User: The target is an archaeal YgiT-type zinc finger protein.

Target sequence: MAMPILPSIGIETLKKGETEITFTVLHCAACAEETTREYKEGDIVFMVVDETCKKCGKALVVKQIYVDIIKKEKSKPSKEKKAKK

Starting binder: GRSVEDVIAEQERKYKGSPAGILVKIFARVLRRFPDELDAETAREMMERYVEANADNPRDDERTNRVQEENIERYVKRVIEERRRQ

Computed backbone of the complex, before any changes:
């Protein structure tokens, strides 16, 4: 019971159709380009990855790892978003 | 001679009241799990570098904080392991 608390936390706080996705932001030091992709096991901030910058071909570095909630609906499906007269 | 705990206190003061302060608190918690594994200067550099890279979108929610803590722990362990090989 106390051991496996992690699964219930994530699932209990999401609406139907929503999911948490972890993203990795990759950075090119030469071009200042940033590319975001889905987290891949083994990503660590400041790790050099095999992927390369499309503009200059230099290897990319992990800048940031963050979590977001993905859904298609814009905010306020249940709040009134239209103030029609 | 500064200690790692002195560095932690300094960083907590520096970022008090800012969104980046959440990252500093998480980093400090991780560093306290590995006492005497890093010197103060290394700990300071690691904290500052991580905060600078990750402060753009700090979120104080349970999911984000858990992911940040896991990533920080991996980063700290990696640095510790590299130093053991020297």
């Amino acid at each position: 019971m106390a051991m496996p608390i992690l699964p219930s936390i994530g699932i209990e706080t999401l609406k139907k159709g929503e999911t948490e996705i972890t993203f990795t932001v990759l950075h090119c030091a030469a071009c200042a380009e940033e590319t975001t992709r889905e987290y891949k096991e083994g990503d660590i901030v400041f790790m050099v990855v095999d992927e390369t910058c499309k503009k200059c071909g230099k290897a990319l570095v992990v800048k940031q790892i963050y979590v977001d909630i993905i859904k298609k609906e814009k905010s306020k499906p249940s709040k009134e978003k239209k103030a029609k007269k | 001679g500064r200690s790692v705990e002195d560095v932690i206190a300094e960083q907590e003061r520096k970022y008090k009241g800012s969104p980046a302060g959440i990252l500093v608190k998480i980093f400090a918690r991780v560093l306290r799990r590995f006492p005497d594994e890093l010197d103060a200067e290394t700990a300071r550099e690691m904290m500052e570098r991580y905060v600078e890279a990750n402060a753009d979108n700090p979120r104080d929610d349970e999911r984000t904080n858990r992911v940040q803590e896991e990533n920080i722990e991996r980063y700290v362990k990696r640095v510790i392991e590299e130093r053991r090989r020297q």

All structures and binding effects here are computed predictions, not measurements.

The first step is R49L with R63Q. Binder R49 rests on target F46, and R63 forms a salt bridge with target E20. How do the edits affect binding?

Reply: Predicted binding is about the same. The variant has no reliable pose, so this says little about either arginine's role. The starting design remains the parent, the best so far, on which each step builds.

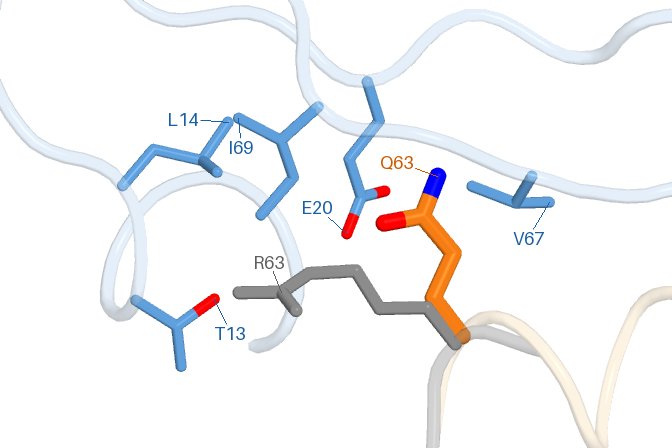
R63Q overlaid on the parent's pose near target L14, E20 and V67, with the old side chain gray, the new orange and target residues blue. Throughout, dashed lines are the polar contacts of just the one model drawn; the text counts only contacts that most of the models share.

User: Should R63F, R74V and R78Y go into affinity maturation? In the binder's fourth helix, R63 pairs with target E20, R74 touches target I44 and hydrogen-bonds to Y39, and R78 grazes target I44 through M47.

Reply: No; they seem to undermine predicted binding. No dependable pose emerges. Phenylalanine cannot form the salt bridge, nor valine the side-chain hydrogen bond, and either loss may matter.

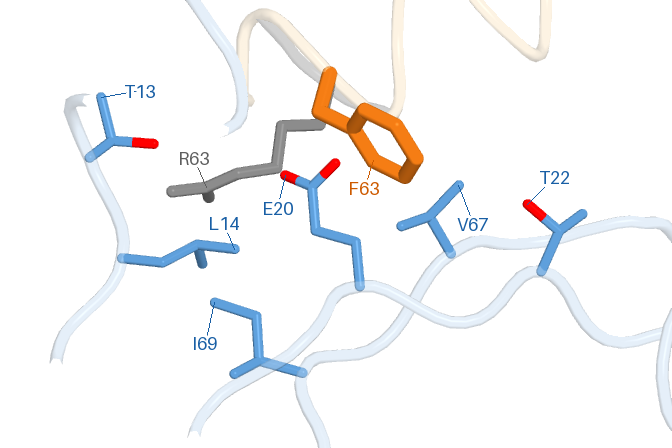
R63F overlaid on the parent's pose near target E20, T22 and V67.

User: Weaker or stronger with R49K, A53H and N71Y? Binder R49 and A53, in the third helix, lie against target F46, while N71 brushes target D43, I44, V45 and I65.

Reply: Weaker, by prediction, with an uncertain pose. Histidine and tyrosine may be too bulky here, though neither is tested alone.

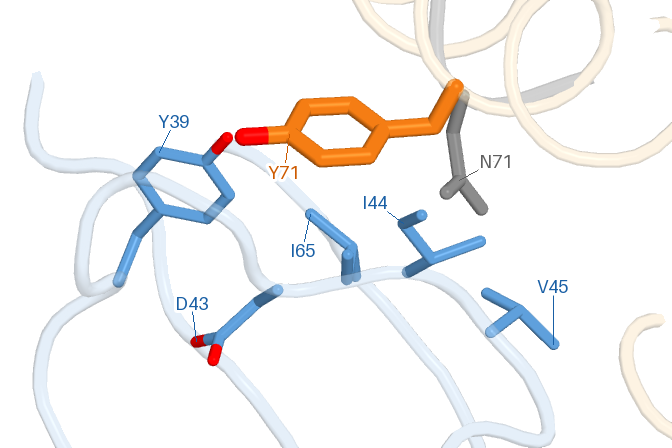
N71Y overlaid on the parent's pose near target D43, V45 and I65.

User: What is the effect of the loop edits N57V and R59K? Binder N57 skims target Q64, while R59 pairs with target D68 and hydrogen-bonds to the target V67 backbone.

Reply: Predicted binding improves greatly, making this the parent. V57 packs against target Q64, and K59 has no lasting contact. Binder A53 gains a backbone hydrogen bond to target Q64, R63 reaches target I69, and R66 pairs with target E20, although binder Q68 loses its bond to target I65. The changed loop may seat both flanking helices better, but the edits share the credit.

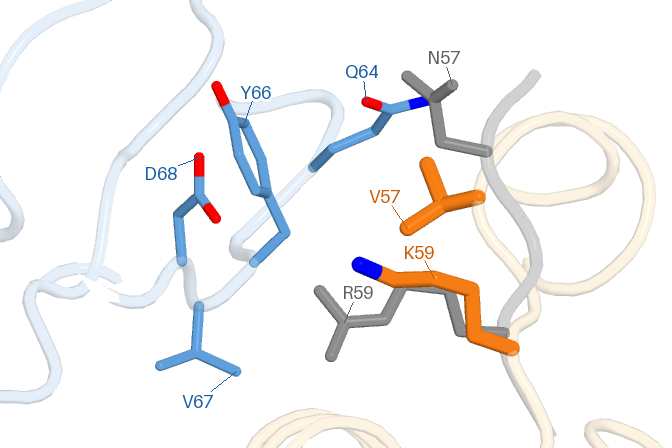
N57V and R59K with target Q64, Y66, V67 and D68.

User: Should R33Q and T64V go forward? Binder R33, in the second helix, has no regular target contact, and T64 just reaches target V67.

Reply: No; predicted binding falls sharply. Q33 stays clear and V64 packs against target V67, but the pose moves. Binder R63 and R66 both lose target E20, with R63 turning to target I9 and E18. The added hydrophobic contact apparently cannot offset that rearrangement.

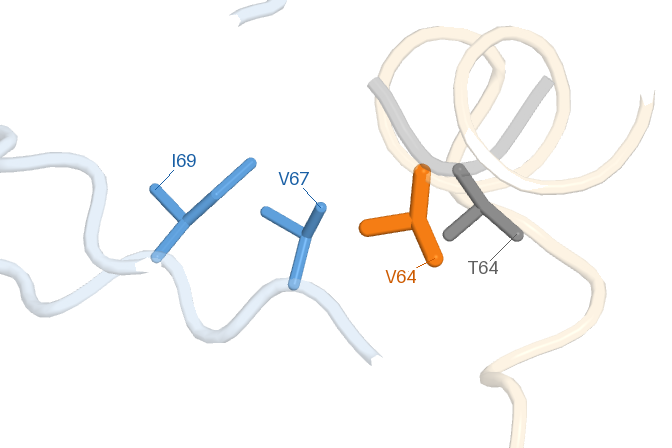
T64V with target V67 and I69.

User: Weaker or stronger with N54D, V57A and R74Y? Binder N54 grazes target K63 and Q64, V57 sits against target Q64, and R74 against target I44.

Reply: Much weaker in the model, with no trustworthy pose. Alanine trims the side chain that meets target Q64, a plausible cost, but the new charge or ring could also be responsible.

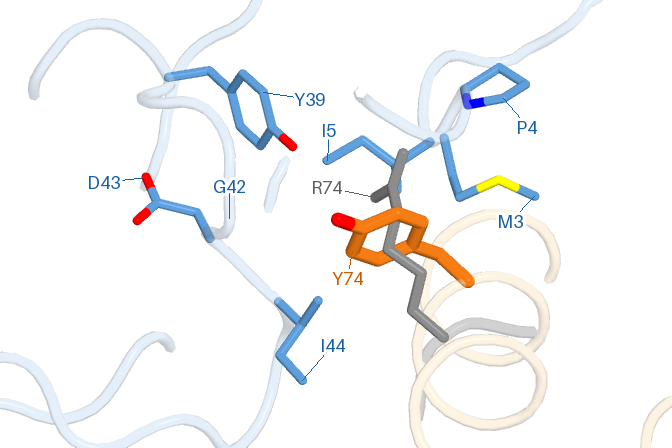
R74Y with target Y39, D43 and I44.

User: Characterise the effect of V57N, K59R and K77R. Binder V57 touches target Q64; neither lysine has a steady contact.

Reply: Predicted binding suffers greatly. None of the new residues holds onto the target, binder D56 loses its hydrogen bond to target Q64, and R66 loses target E20. This restores the starting loop alongside a conservative swap, supporting the value of V57 and K59 as a pair.

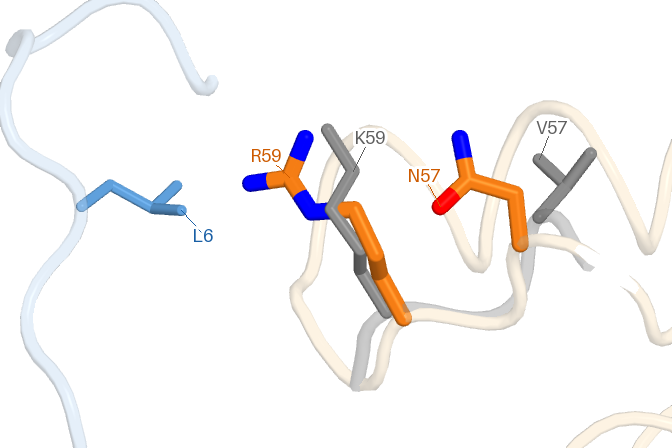
V57N and K59R near target L6, with the parent overlaid on the new pose.

User: Do Y50W and R63H belong in the maturation round? Binder Y50 covers target V45 and F46, while R63 lies along target E20, V67 and I69, pairing with the glutamate.

Reply: No; they are predicted to weaken binding severely. W50 keeps the same partners, but H63 disengages, the pose shifts, and binder R66 loses target E20. Histidine is shorter than arginine and mostly uncharged, which could explain the loss, though tryptophan's bulk may contribute.

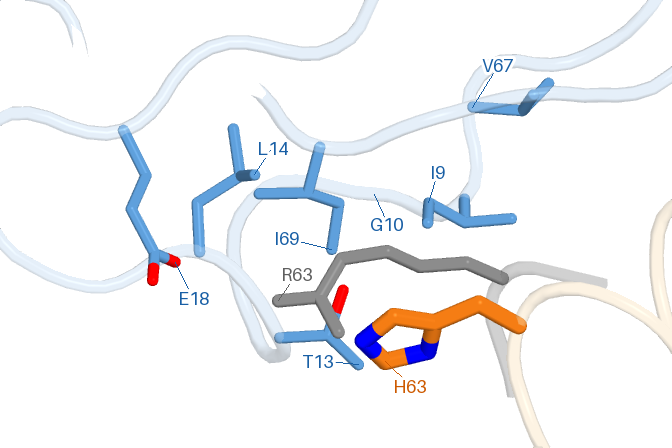
R63H with target L14, E18, V67 and I69.

User: Weaker or stronger with R33L, R63K and R78M? Binder R33 makes no steady contact, R63 meets target E20, V67 and I69, and R78 touches target I44 and M47.

Reply: Far weaker, as predicted, and the pose is unresolved. Lysine keeps the charge at binder position 63 but lacks arginine's broad, flat tip. That may matter, although the other edits cloud the comparison.

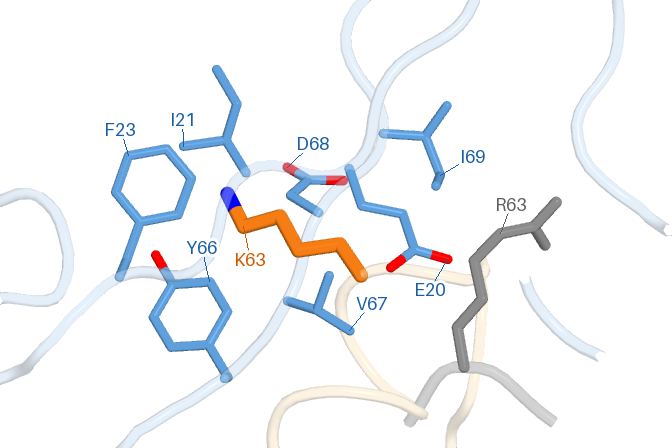
R63K overlaid on the parent's pose near target E20, V67 and I69.

User: What do D61N, R74M and Y75W do to binding? Binder D61, in the loop, has no stable contact, R74 leans on target I44, and Y75 on target V45 and F46.

Reply: Predicted binding improves, and this becomes the parent. N61 brushes target V67, M74 keeps target I44, and W75 spans target I44, V45 and F46. Binder R63 gains a hydrogen bond to the target E12 backbone, while T64 meets target Y66 and bonds to the target V67 backbone. Binder N71 loses its bond to target I65, and R78 leaves target I44. Methionine and the larger ring probably suit this hydrophobic patch, but no edit is isolated.

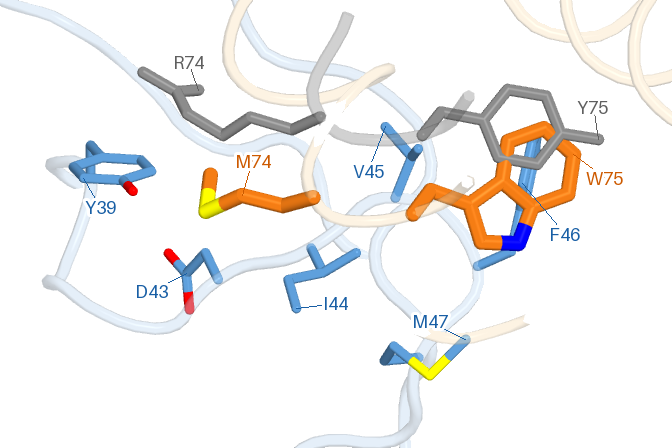
Y75W and R74M with target I44, V45, F46 and M47.

User: Should R63V and R78L be kept? Binder R63 now lies against target I11, L14, V67 and I69, bonds to the E12 backbone and pairs with E20. Binder R78 rests on target M47.

Reply: No; they seem to undermine predicted binding badly, leaving no credible pose. Valine offers neither arginine's reach nor its polar tip, which likely matters where hydrophobic and acidic groups sit together.

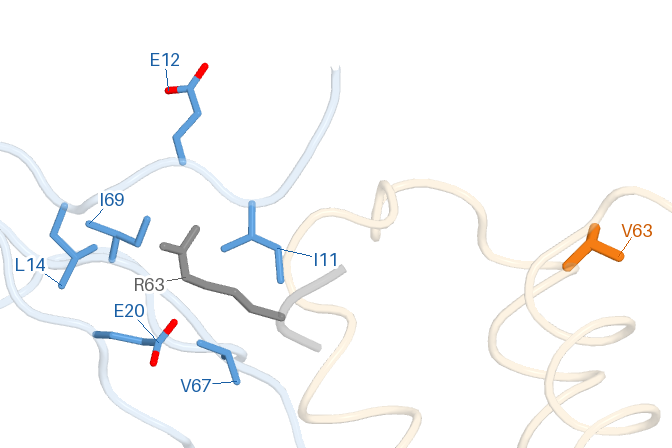
R63V overlaid on the parent's pose near target I11, E12, L14 and E20.

User: Weaker or stronger with V57R, N71M and W75M? Binder V57 touches target Q64, and W75 covers target I44 through F46. Binder N71 contacts target I44 and I65 and hydrogen-bonds to the D43 and V45 backbones.

Reply: The prediction is much weaker, with no settled pose. Methionine cannot reproduce asparagine's hydrogen bonds or tryptophan's flat surface, and arginine may crowd the loop. Any of these could contribute.

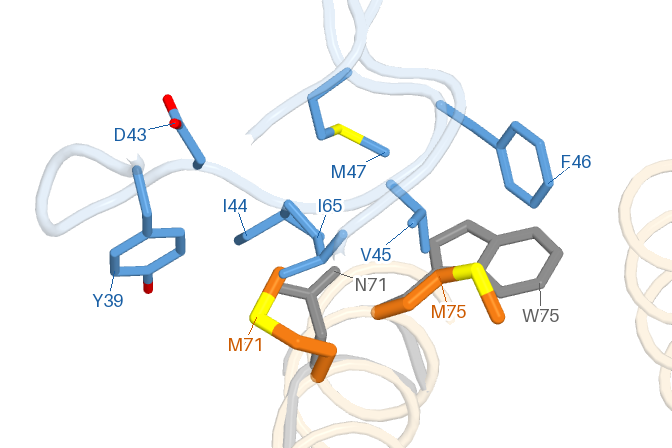
N71M and W75M overlaid on the parent's pose near target D43, V45 and F46.

User: Characterise A53E, D56S and R78E. Binder A53 touches target F46 and makes a backbone hydrogen bond to Q64, D56 also bonds to target Q64, and R78 meets target M47.

Reply: Computed binding suffers heavily. Both glutamates keep the old contacts, but S56 only skims target Q64. Binder N71 gains contacts with target V45 and I65, while R63 loses target E12 and T64 loses target Y66 and V67. Serine may be too short to anchor the loop, and the glutamates put negative charge beside hydrophobic residues.

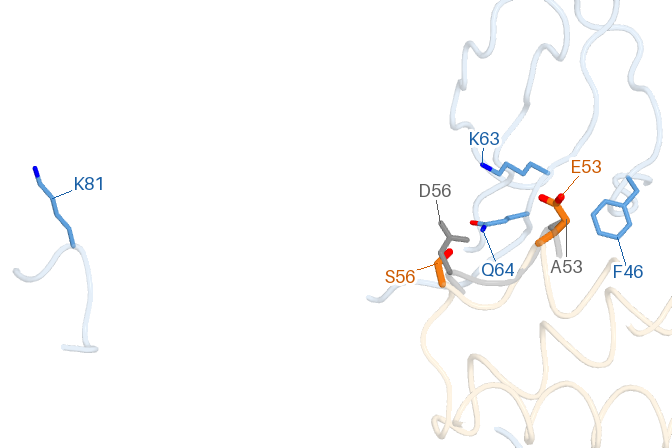
A53E and D56S with target F46, K63 and Q64.

User: Should R49V and M74Y advance? Binder R49 lies on target F46, and M74 on target I44.

Reply: No; predicted binding drops steeply, and no clear pose forms. This is the second losing variant with tyrosine at binder position 74, so a flexible chain may fit better there. Valine's shorter reach and poor helix propensity could also hurt.

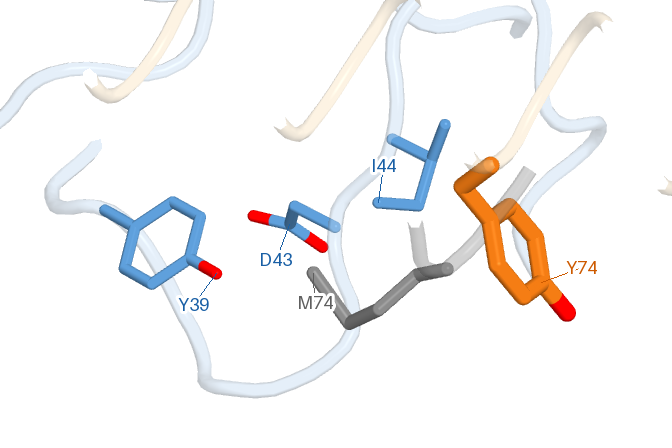
M74Y with target Y39, D43 and I44.

User: Weaker or stronger with R49K, E62D and V67W? Binder R49 contacts target F46, E62 grazes target I11, and binder V67 meets the target's own V67.

Reply: Much weaker, the model suggests. K49 keeps target F46, D62 loses touch, and W67 adds target T22. Binder R63 trades its backbone bond from target E12 to T13, and T64 loses target Y66 and V67. The large ring may wedge the helix away from the target strand.

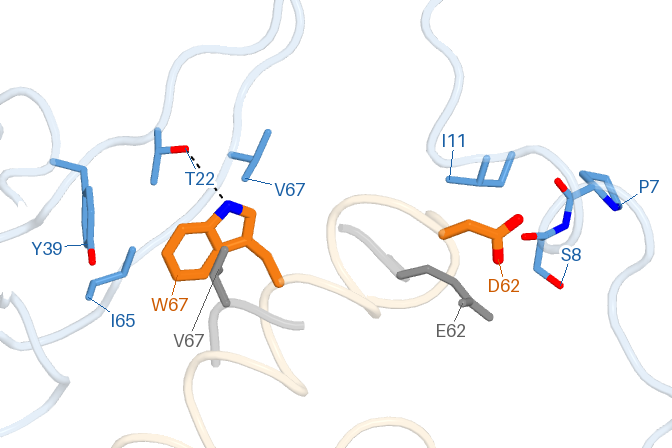
V67W and E62D with target I11, T22 and V67.

User: What is the effect of A53L and Q68N? Binder A53 sits against target F46 with a backbone bond to Q64, and Q68 lightly touches target I65.

Reply: Predicted binding suffers greatly, and the pose is undetermined. Histidine, glutamate and now leucine at binder position 53 all appear in losing variants, hinting at limited room, though each comes with other edits.

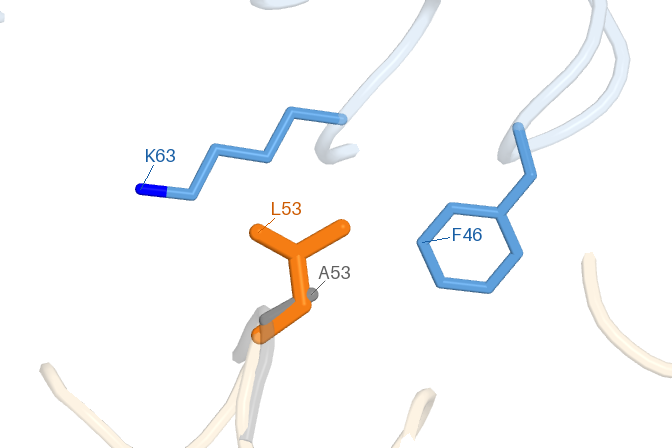
A53L overlaid on the parent's pose near target F46 and K63.

User: Should E62D and R63H go into the round? Binder E62 brushes target I11, while R63 contacts target I11, E12, L14, E20, V67 and I69.

Reply: No; they seem to reduce predicted binding. D62 makes no steady contact. H63 touches target E20 and V67, with a hydrogen bond replacing the salt bridge, but misses the rest. Binder N61 gains a bond to the target V67 backbone, apparently too little to replace arginine's coverage.

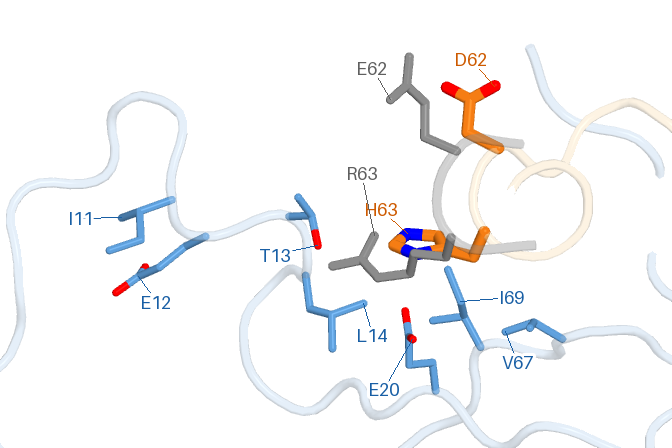
R63H and E62D with target I11, L14, E20 and V67.

User: Weaker or stronger with R49P and R63K? Binder R49 rests on target F46, and R63 has that same broad footprint around target E20.

Reply: Far weaker, by prediction. P49 still meets target F46. K63 keeps target V67 and the E20 salt bridge but loses I11, E12, L14 and I69. Binder A53 and N54 gain target K63, and N61 bonds to target V67. Charge alone may not replace arginine, although proline could also strain the third helix.

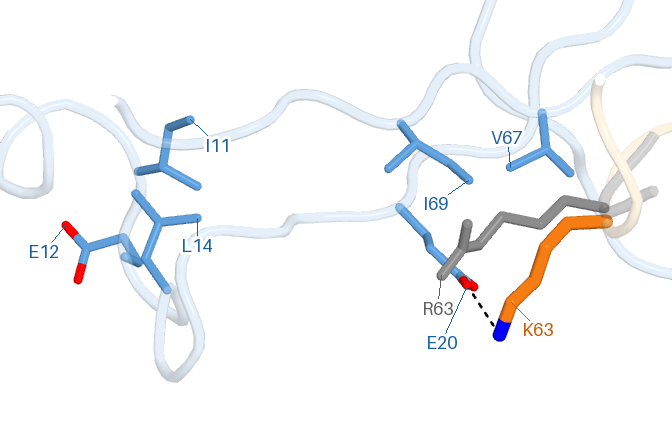
R63K with target I11, E12, L14 and E20.

User: Which design comes out best, and what does this target want?

Reply: The best carries N57V, R59K, D61N, R74M and Y75W. It has a confidently modelled interface and is predicted to bind far better than the start.

Final binder: GRSVEDVIAEQERKYKGSPAGILVKIFARVLRRFPDELDAETAREMMERYVEANADVPKDNERTNRVQEENIEMWVKRVIEERRRQ

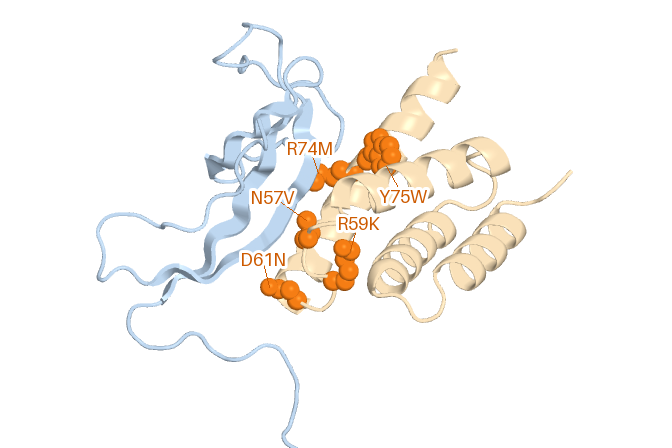
The whole final complex, with the target pale blue, the binder pale orange and side chains changed from the start as orange spheres.

The predictions favor covering the target's hydrophobic stretch from I44 to M47 with aromatic binder residues Y50 and W75, long, flexible R49, M74 and R78, and a small A53. Along the target strand from Q64 to V67, they favor hydrogen bonding from binder D56 and T64 and compact packing from binder V57 and V67, with K59 and N61 retained in the loop. Binder N71 supplies an amide for the target D43 and V45 backbones. At binder position 63, arginine combines hydrophobic packing with bonds to target E12 and E20.

They argue against replacing that arginine, adding bulk at binder positions 53, 67 or 71, placing tyrosine at 74, or restoring the starting loop. Every step combines edits, so these preferences for individual positions remain inferences.